Student: The target is a DUF424 family protein from Candidatus Thermoplasmatota: MNQEGGDTVSQAKKICIKMYVVGNEIMVAACDAELVGKTLKDGDINFKVSKDFYYDIQGDMKMLEEHLQKATIANLVGERCVKCGVEMGLIMEENILIIDGVPHAQFALMI

The starting nanobody, numbered sequentially along its chain, is: EVQLVESGGGVVQPGGSLRLSCVASRISFGLNMMAWYRQTPGNQRDWLATIFFNGYTFYADSVKGRFTVSRDNAKNTVYLQMNSLRPEDTALYYCRDPQNDYWGQGTLVTVSS

Modelled complex:
């Protein structure tokens, strides 16, 4: 209840999250907050970190973990978001791609 | 620049089949998920199916069992195989890259009754 200890969560730790319900599936799209709206370019690749796709709420890594625990599908962009997926055992390192210096990874746990 | 181009639409009798294609250019096809939608006059676009980078697929109840989405990463192409077509499947069909917010121009499917 009392959070008067100041801002214990820095702006650099924030992430953007958007959750989608598709039938019985829960997809979480998340990115490091500073990436929203940017276009990442790597050779001929253009990867837009679309606000409409990644942003409904802004939160911290704990909130991301809670969302990913429920997710059956996820799309993660950024060092913090992808690291969270790796640490939770949801992202295999071989499925991480680096685009314009930015990690991107996805998982799907569908049956 | 990035383009999504659908093809394969046409006129078919009820019970028939069509295969739609969506060719993607200048994006990392292997990094994306791709989806199919359709739109009838006076209505919003309806989601039909999604295919993820790893080949997992998801379908709307209205088309489950009749439609199959697949992908060919070497050709940067996503397919929608439509079987057992019904007059209510008549619509303009779109492919979408929801991650990058790109839509194709659409391809028309008419199921004559």
């Amino acid at each position: 209840m009392n959070q008067e200890g100041g801002d214990t969560v820095s702006q650099a730790k924030k992430i953007c999250i958007k959750m989608y319900v598709v039938g019985n599936e829960i997809m979480v799209a998340a990115c490091d907050a500073e990436l929203v709206g940017k276009t990442l370019k790597d050779g001929d690749i253009n990867f837009k970190v679309s606000k409409d796709f990644y942003y409904d709420i802004q939160g911290d890594m704990k909130m991301l973990e809670e969302h990913l625990q429920k997710a059956t599908i996820a799309n993660l962009v950024g060092e913090r978001c992808v690291k969270c997926g790796v640490e939770m055992g949801l992202i295999m390192e071989e499925n991480i791609l680096i685009i314009d210096g930015v990690p991107h990874a996805q998982f799907a746990l569908m049956i | 620049e990035v383009q999504l181009v659908e093809s394969g639409g046409g006129v078919v009798q009820p019970g028939g089949s069509l295969r739609l294609s969506c060719v993607a250019s200048r994006i990392s096809f292997g990094l994306n998920m791709m989806a199919w939608y359709r739109q009838t006059p006076g209505n919003q676009r309806d989601w039909l199916a999604t295919i993820f980078f790893n080949g997992y697929t998801f379908y709307a109840d209205s088309v489950k069992g009749r439609f199959t989405v697949s992908r060919d990463n070497a050709k940067n192409t996503v397919y929608l195989q439509m079987n057992s077509l019904r007059p209510e499947d008549t619509a303009l069909y779109y492919c979408r890259d929801p991650q990058n917010d790109y839509w194709g121009q659409g391809t028309l499917v008419t199921v004559s009754s």

Tutor: All structures and outcomes here are computed predictions, with nothing measured in a lab.

Student: What does F52W/F53I/Y56W do to the starting design?

Tutor: It is predicted to weaken binding. In the binder's CDR2 loop, F52 originally rests against target M27 and I73, F53 against target Q106, and Y56 against target M110. The mutant cannot be placed reliably on the target, and no single substitution can be blamed.

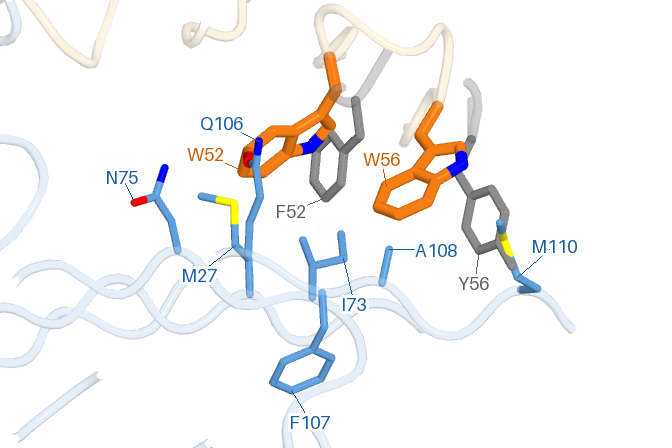
Y56W and F52W near target M27, I73 and M110, with old side chains gray, new ones orange and target residues blue. Throughout, dashed lines are the polar contacts of just the one model drawn; some don't hold up in repeat predictions, and the text doesn't count them.

Student: What about N54F, in the same loop?

Tutor: Predicted affinity falls. Binder N54 only grazes target A108, and with phenylalanine there the complex has no dependable arrangement. So faint an original contact does not explain the loss.

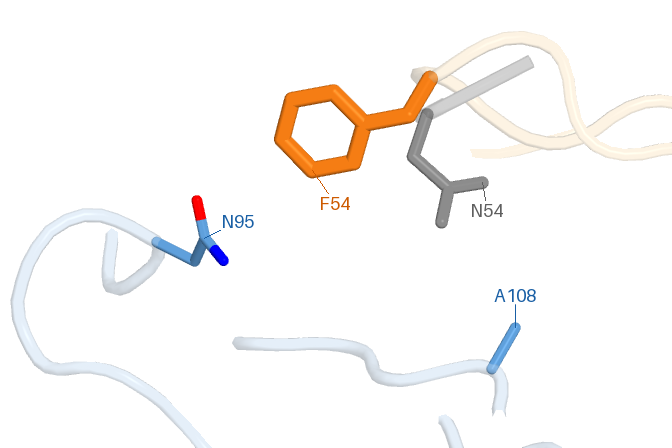
N54F overlaid on the starting design's pose, with target N95 and A108.

Student: And F53N on its own?

Tutor: This substitution is predicted to weaken binding. The ring of binder F53 lies against target Q106, whereas the mutant's position is uncertain. Asparagine could in principle hydrogen-bond to glutamine, but a broad ring surface seems more useful here.

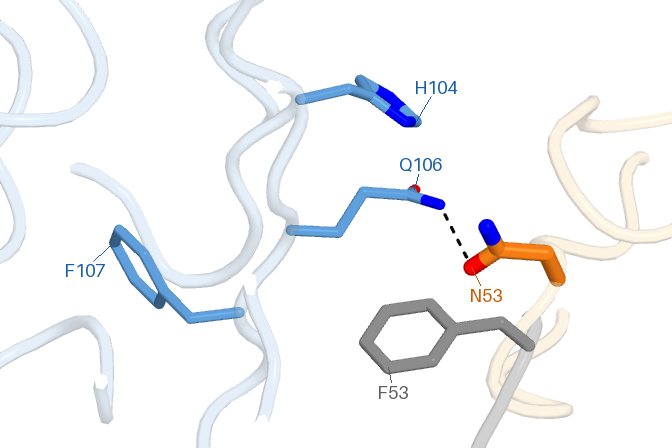
F53N beside target H104, Q106 and F107.

Student: How does R26Y/L31G/F52L fare?

Tutor: Its predicted affinity falls below the start's. In CDR1, binder R26 brushes target D44 and N46, while binder L31 nestles against target L97 and H104 and makes a backbone hydrogen bond to Q106. No clear binding mode emerges for the mutant. Glycine removes a hydrophobic side chain, and leucine at 52 offers target M27 and I73 less surface, so either could contribute.

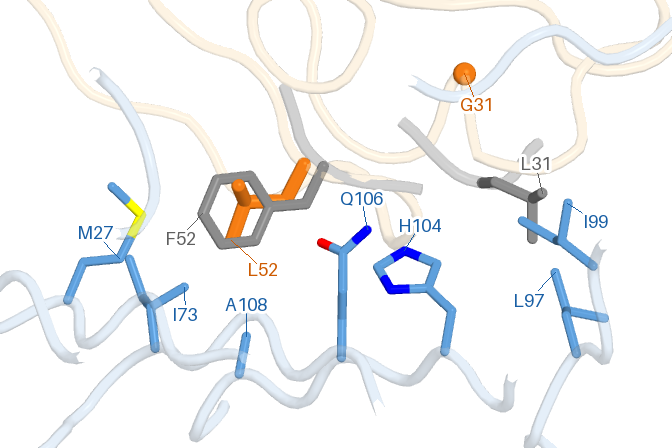
F52L and L31G with target M27, I73, L97 and H104.

Student: What happens in CDR3 with N100F?

Tutor: Binding is predicted to weaken. Binder N100 sits against target F47 and K48 and hydrogen-bonds to the K48 backbone. The mutant has no trustworthy placement, perhaps because a bulky ring cannot stand in for a small polar group so near the target's main chain.

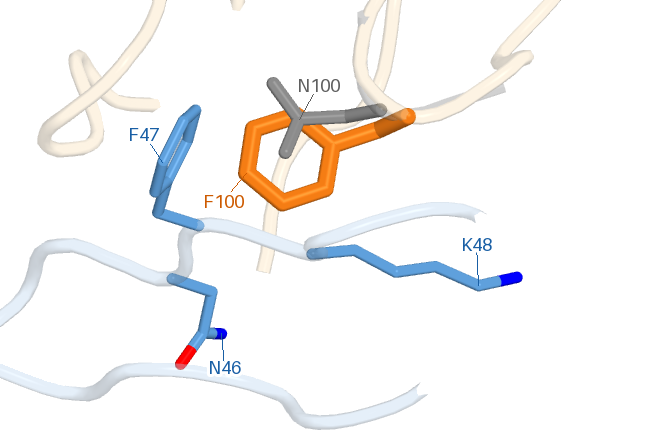
N100F superimposed on the starting pose, beside target N46, F47 and K48.

Student: Suppose the substitutions are R26Y/L31P/N100P.

Tutor: Then predicted affinity falls. Binder L31 and N100 each supply packing and a hydrogen bond, to target Q106 and K48 respectively, and the mutant's contacts are unresolved. Proline restricts the backbone and lacks an amide hydrogen, so it may distort either loop, though R26Y could also play a part.

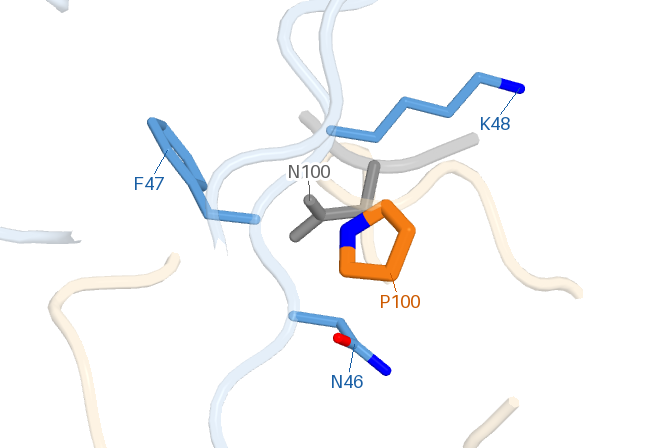
N100P laid over the starting pose, with target N46, F47 and K48.

Student: What is the effect of Q99D?

Tutor: It is predicted to weaken binding. Binder Q99, in CDR3, reaches among target F47, F53 and Y54 and hydrogen-bonds to Y54 and N75. The mutant finds no convincing fit. Aspartate is shorter and charged, which probably suits these aromatic surroundings less well than a neutral amide.

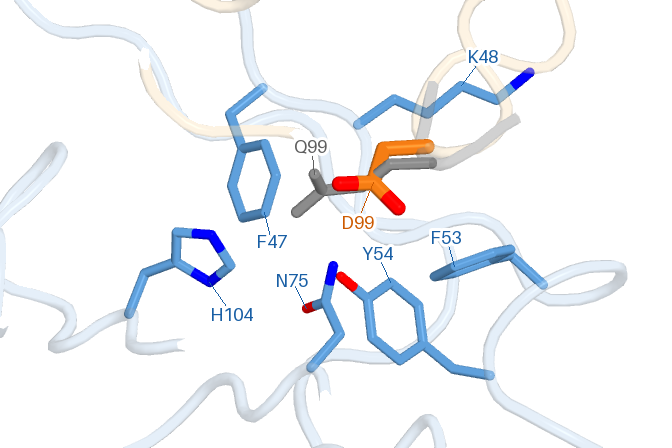
Q99D overlaid on the starting pose among target F47, F53, Y54 and N75.

Student: How about S28I/L31I/D101G?

Tutor: Predicted affinity rises, making this the best design so far. In CDR1, binder S28 hardly reaches target I45, but I28 lies against both I45 and I99. Binder I31 keeps leucine's contacts with target L97 and H104, along with the backbone hydrogen bond to Q106, and adds target F47. In CDR3, D101G removes a negative charge near target D52, leaving a glycine that skims target S50. Binder Y56 loses its contact with target M110.

Fuller hydrophobic packing and less repulsion are both plausible reasons, but their shares cannot be separated. All three substitutions carry forward.

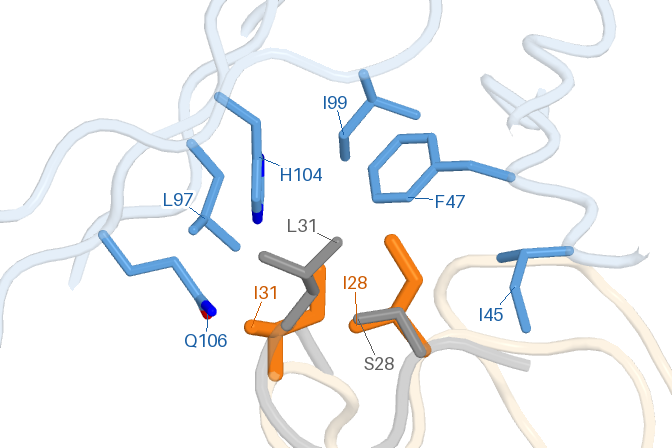
L31I and S28I with target I45, F47, L97 and I99.

Student: On that background, what does F53S do?

Tutor: Predicted affinity falls sharply. Binder F53 now spans target Q106, F107 and A108, and with serine the nanobody has no settled position. As with asparagine, a small polar side chain apparently cannot cover this stretch of strand.

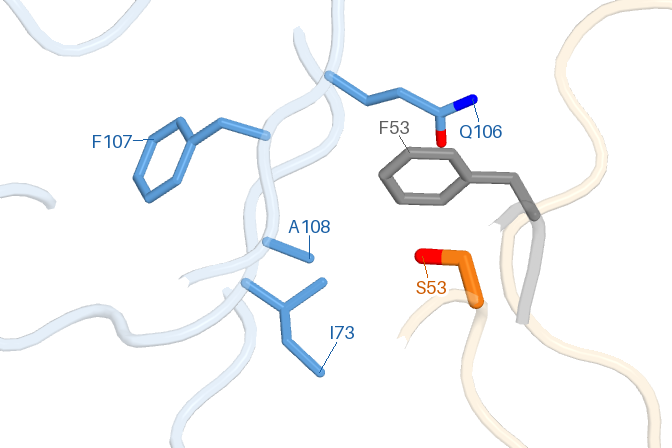
F53S near target I73, Q106, F107 and A108.

Student: And I28F/Q99G/Y102T?

Tutor: That mutant is predicted to weaken binding greatly. Binder I28 fits against target I45 and I99, Q99 meets the target's aromatic cluster and hydrogen-bonds to its N75, and Y102 in CDR3 lightly touches target N46 and K48. The new contacts are too uncertain to read. Losing the glutamine is a reasonable suspect, given Q99D, but the other substitutions may matter too.

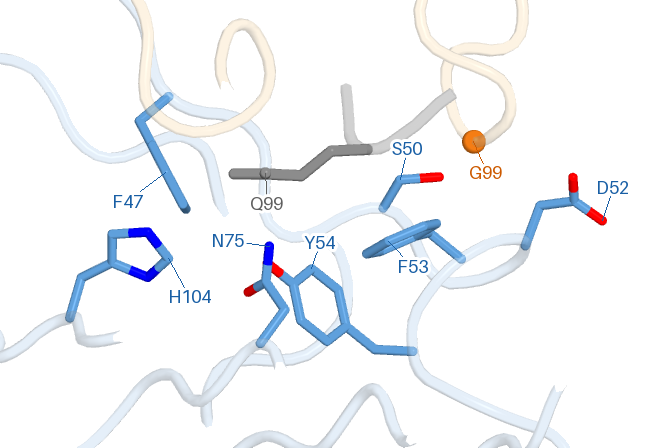
Q99G placed on the earlier design's pose, with target F47, F53, Y54 and N75.

Student: What does N54S give?

Tutor: A large fall in predicted affinity. Binder N54 has just a marginal contact with target A108, yet the serine mutant cannot be positioned with confidence. The contacts do not account for an effect this big.

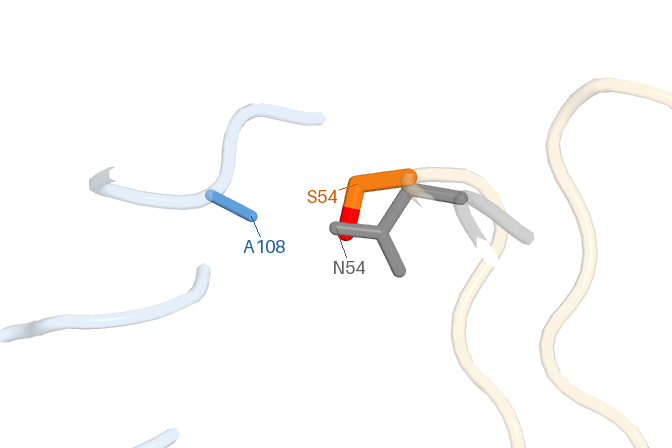
N54S beside target A108.

Student: What if F52Y adds a hydroxyl to that ring?

Tutor: Binding is predicted to weaken markedly. Binder F52 presses against target M27 and I73, both hydrophobic, and the tyrosine version yields no reliable complex. The hydroxyl may lack room, or be buried without a hydrogen-bond partner.

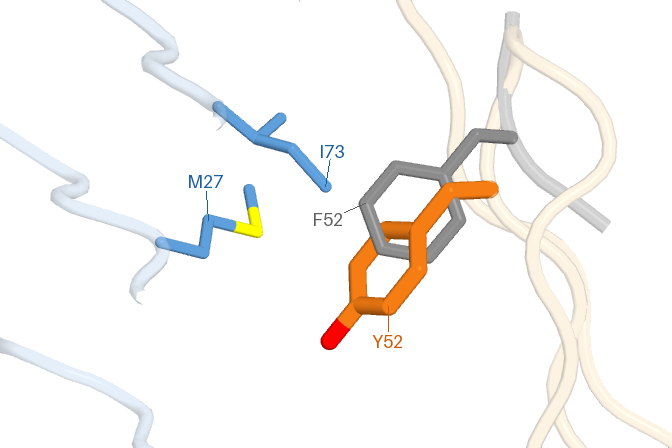
F52Y with target M27 and I73.

Student: How does G101E compare with the best design so far?

Tutor: Predicted affinity falls. Where binder G101 only skims target S50, glutamate forms a salt bridge with target K48, so an attractive new contact is no guarantee of a gain. Returning a negative charge to the neighborhood of target D52, or losing glycine's flexibility, may cost more than the bridge provides. Glycine stays.

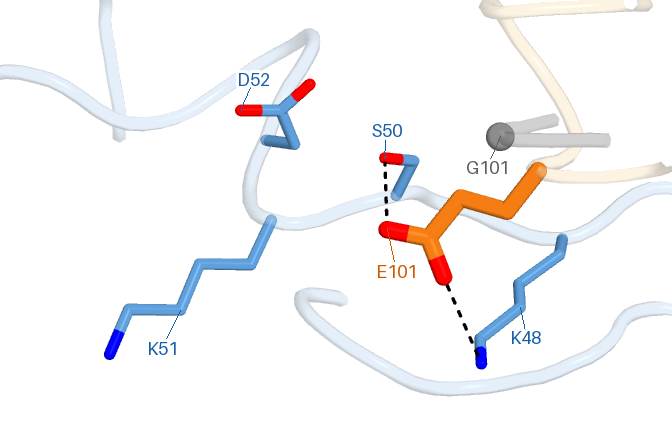
G101E near target K48, S50 and D52.

Student: What about R96Q?

Tutor: Predicted affinity is essentially unchanged. Neither arginine nor glutamine at this CDR3 position makes a consistent contact with the target, which fits the neutral result. The binder keeps R96.

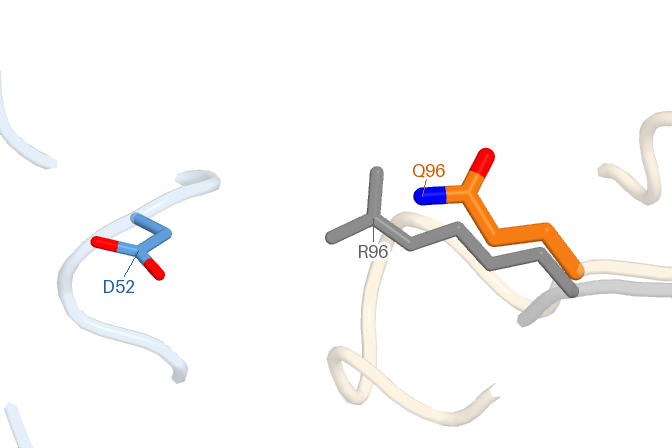
R96Q shown with target D52.

Student: What comes of F53W?

Tutor: It is predicted to strengthen binding. Binder W53 retains phenylalanine's contacts with target Q106, F107 and A108 and also reaches target I73. Taken with the losses for asparagine and serine, this suggests that the site rewards a large aromatic surface. W53 joins the best design so far.

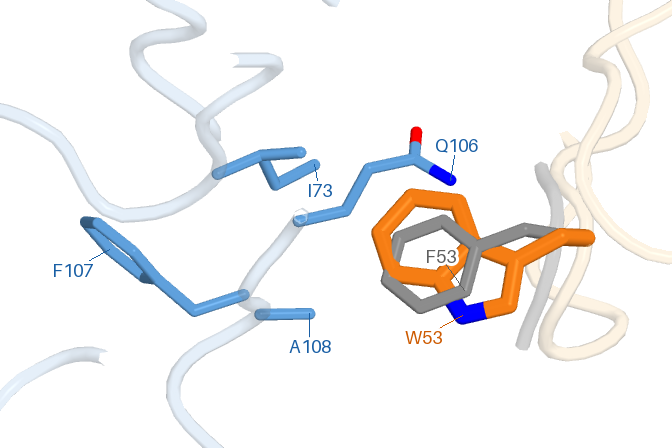
F53W among target I73, Q106, F107 and A108.

Student: What does N54F do on this background?

Tutor: Here predicted affinity rises, and the mutant becomes the best design so far. In place of asparagine's glancing contact with target A108, binder F54 settles against the hydrophobic target residues I73, A108 and M110. The interface also shifts: binder R26, F52 and N100 gain contacts with target D44, V22 and F47, respectively, while binder I31, W53 and F58 lose theirs with target F47, A108 and E25.

The same substitution is predicted to weaken binding in the starting design, so its value depends on context. Neighboring W53 may help seat the new ring, but S28I/L31I/D101G also distinguishes the two backgrounds.

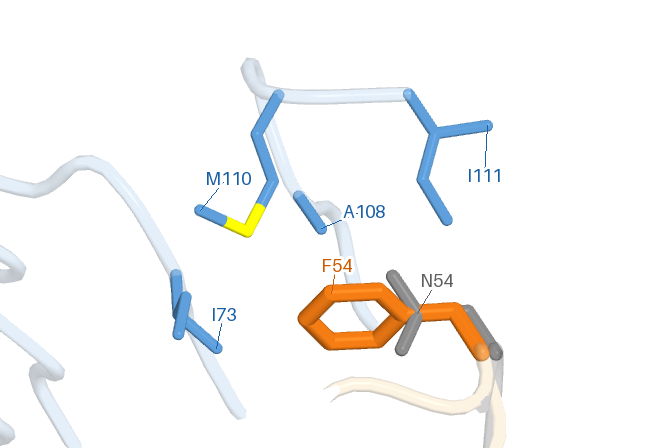
N54F with target I73, A108 and M110.

Student: How does F52N/W53S/Y56G turn out?

Tutor: Predicted affinity falls steeply. Binder F52 covers target V22, M27 and I73, W53 covers target I73, Q106 and F107, and Y56 leans on target E25. With all three rings gone, no well-defined complex remains, probably because CDR2 loses much of its packing surface.

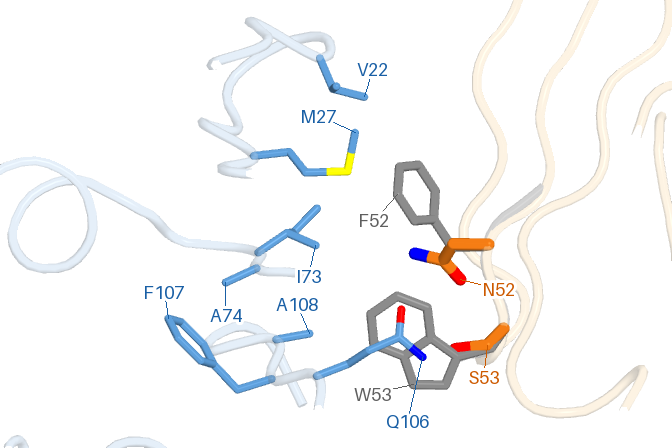
W53S and F52N overlaid on the earlier design's pose, with target V22, M27, I73, Q106 and F107.

Student: And R26K/W53I/Y56M?

Tutor: It is predicted to weaken binding severely. Binder R26 lies along target D44 and shares a backbone-to-backbone hydrogen bond with target N46, while W53 and Y56 make the contacts just described. The mutant's placement is unclear. Lysine keeps the charge and the other replacements are hydrophobic, so shape may matter as well. Losing tryptophan is a likely contributor, though this mutant does not isolate it.

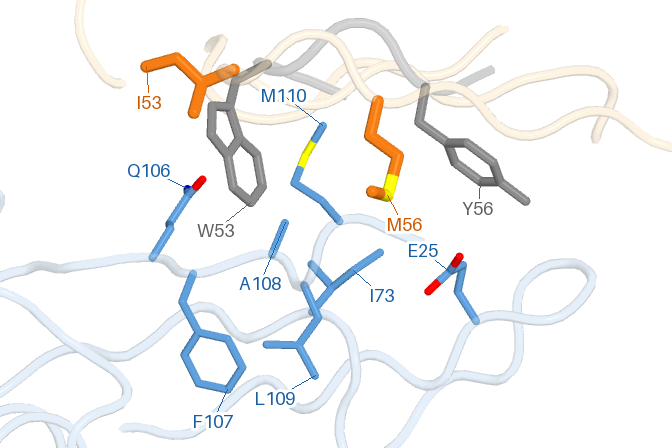
Y56M and W53I near target E25, I73, Q106 and F107.

Student: Which design is best overall?

Tutor: The one carrying S28I/L31I/F53W/N54F/D101G. Its predicted affinity is far above the start's, and its modelled interface is moderately confident. Its sequence is: EVQLVESGGGVVQPGGSLRLSCVASRIIFGINMMAWYRQTPGNQRDWLATIFWFGYTFYADSVKGRFTVSRDNAKNTVYLQMNSLRPEDTALYYCRDPQNGYWGQGTLVTVSS

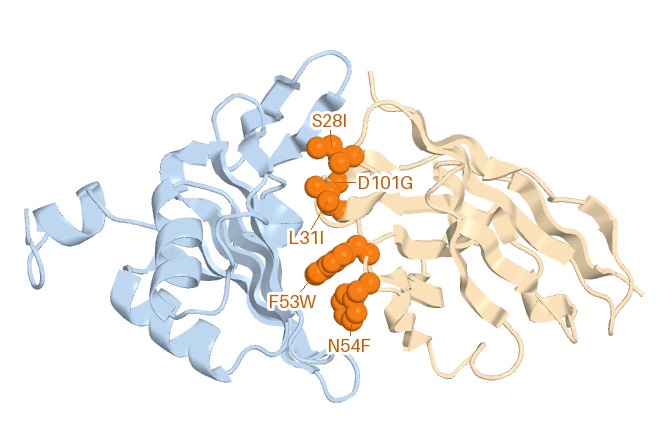
The whole final complex, with the target pale blue, the binder pale orange and side chains that differ from the start as orange spheres.

Student: So what does this target want from a binder?

Tutor: The predictions favor an aromatic CDR2 gathered around target I73. That means phenylalanine at binder position 52 against target V22 and M27, tryptophan at 53 against target Q106 and F107, and, with the other retained substitutions present, phenylalanine at 54 against target A108 and M110. As a group, they also favor isoleucines at binder 28 and 31, facing target I45, I99 and L97, with glycine at 101. In CDR3 they favor keeping the neutral amides Q99 and N100, which hydrogen-bond to target N75 and the backbone of target K48.

They argue against small polar residues at binder 53, serine at 54, a hydroxyl on the ring at 52, phenylalanine at 100, and negative charge at 99 or 101, even where that charge makes a salt bridge.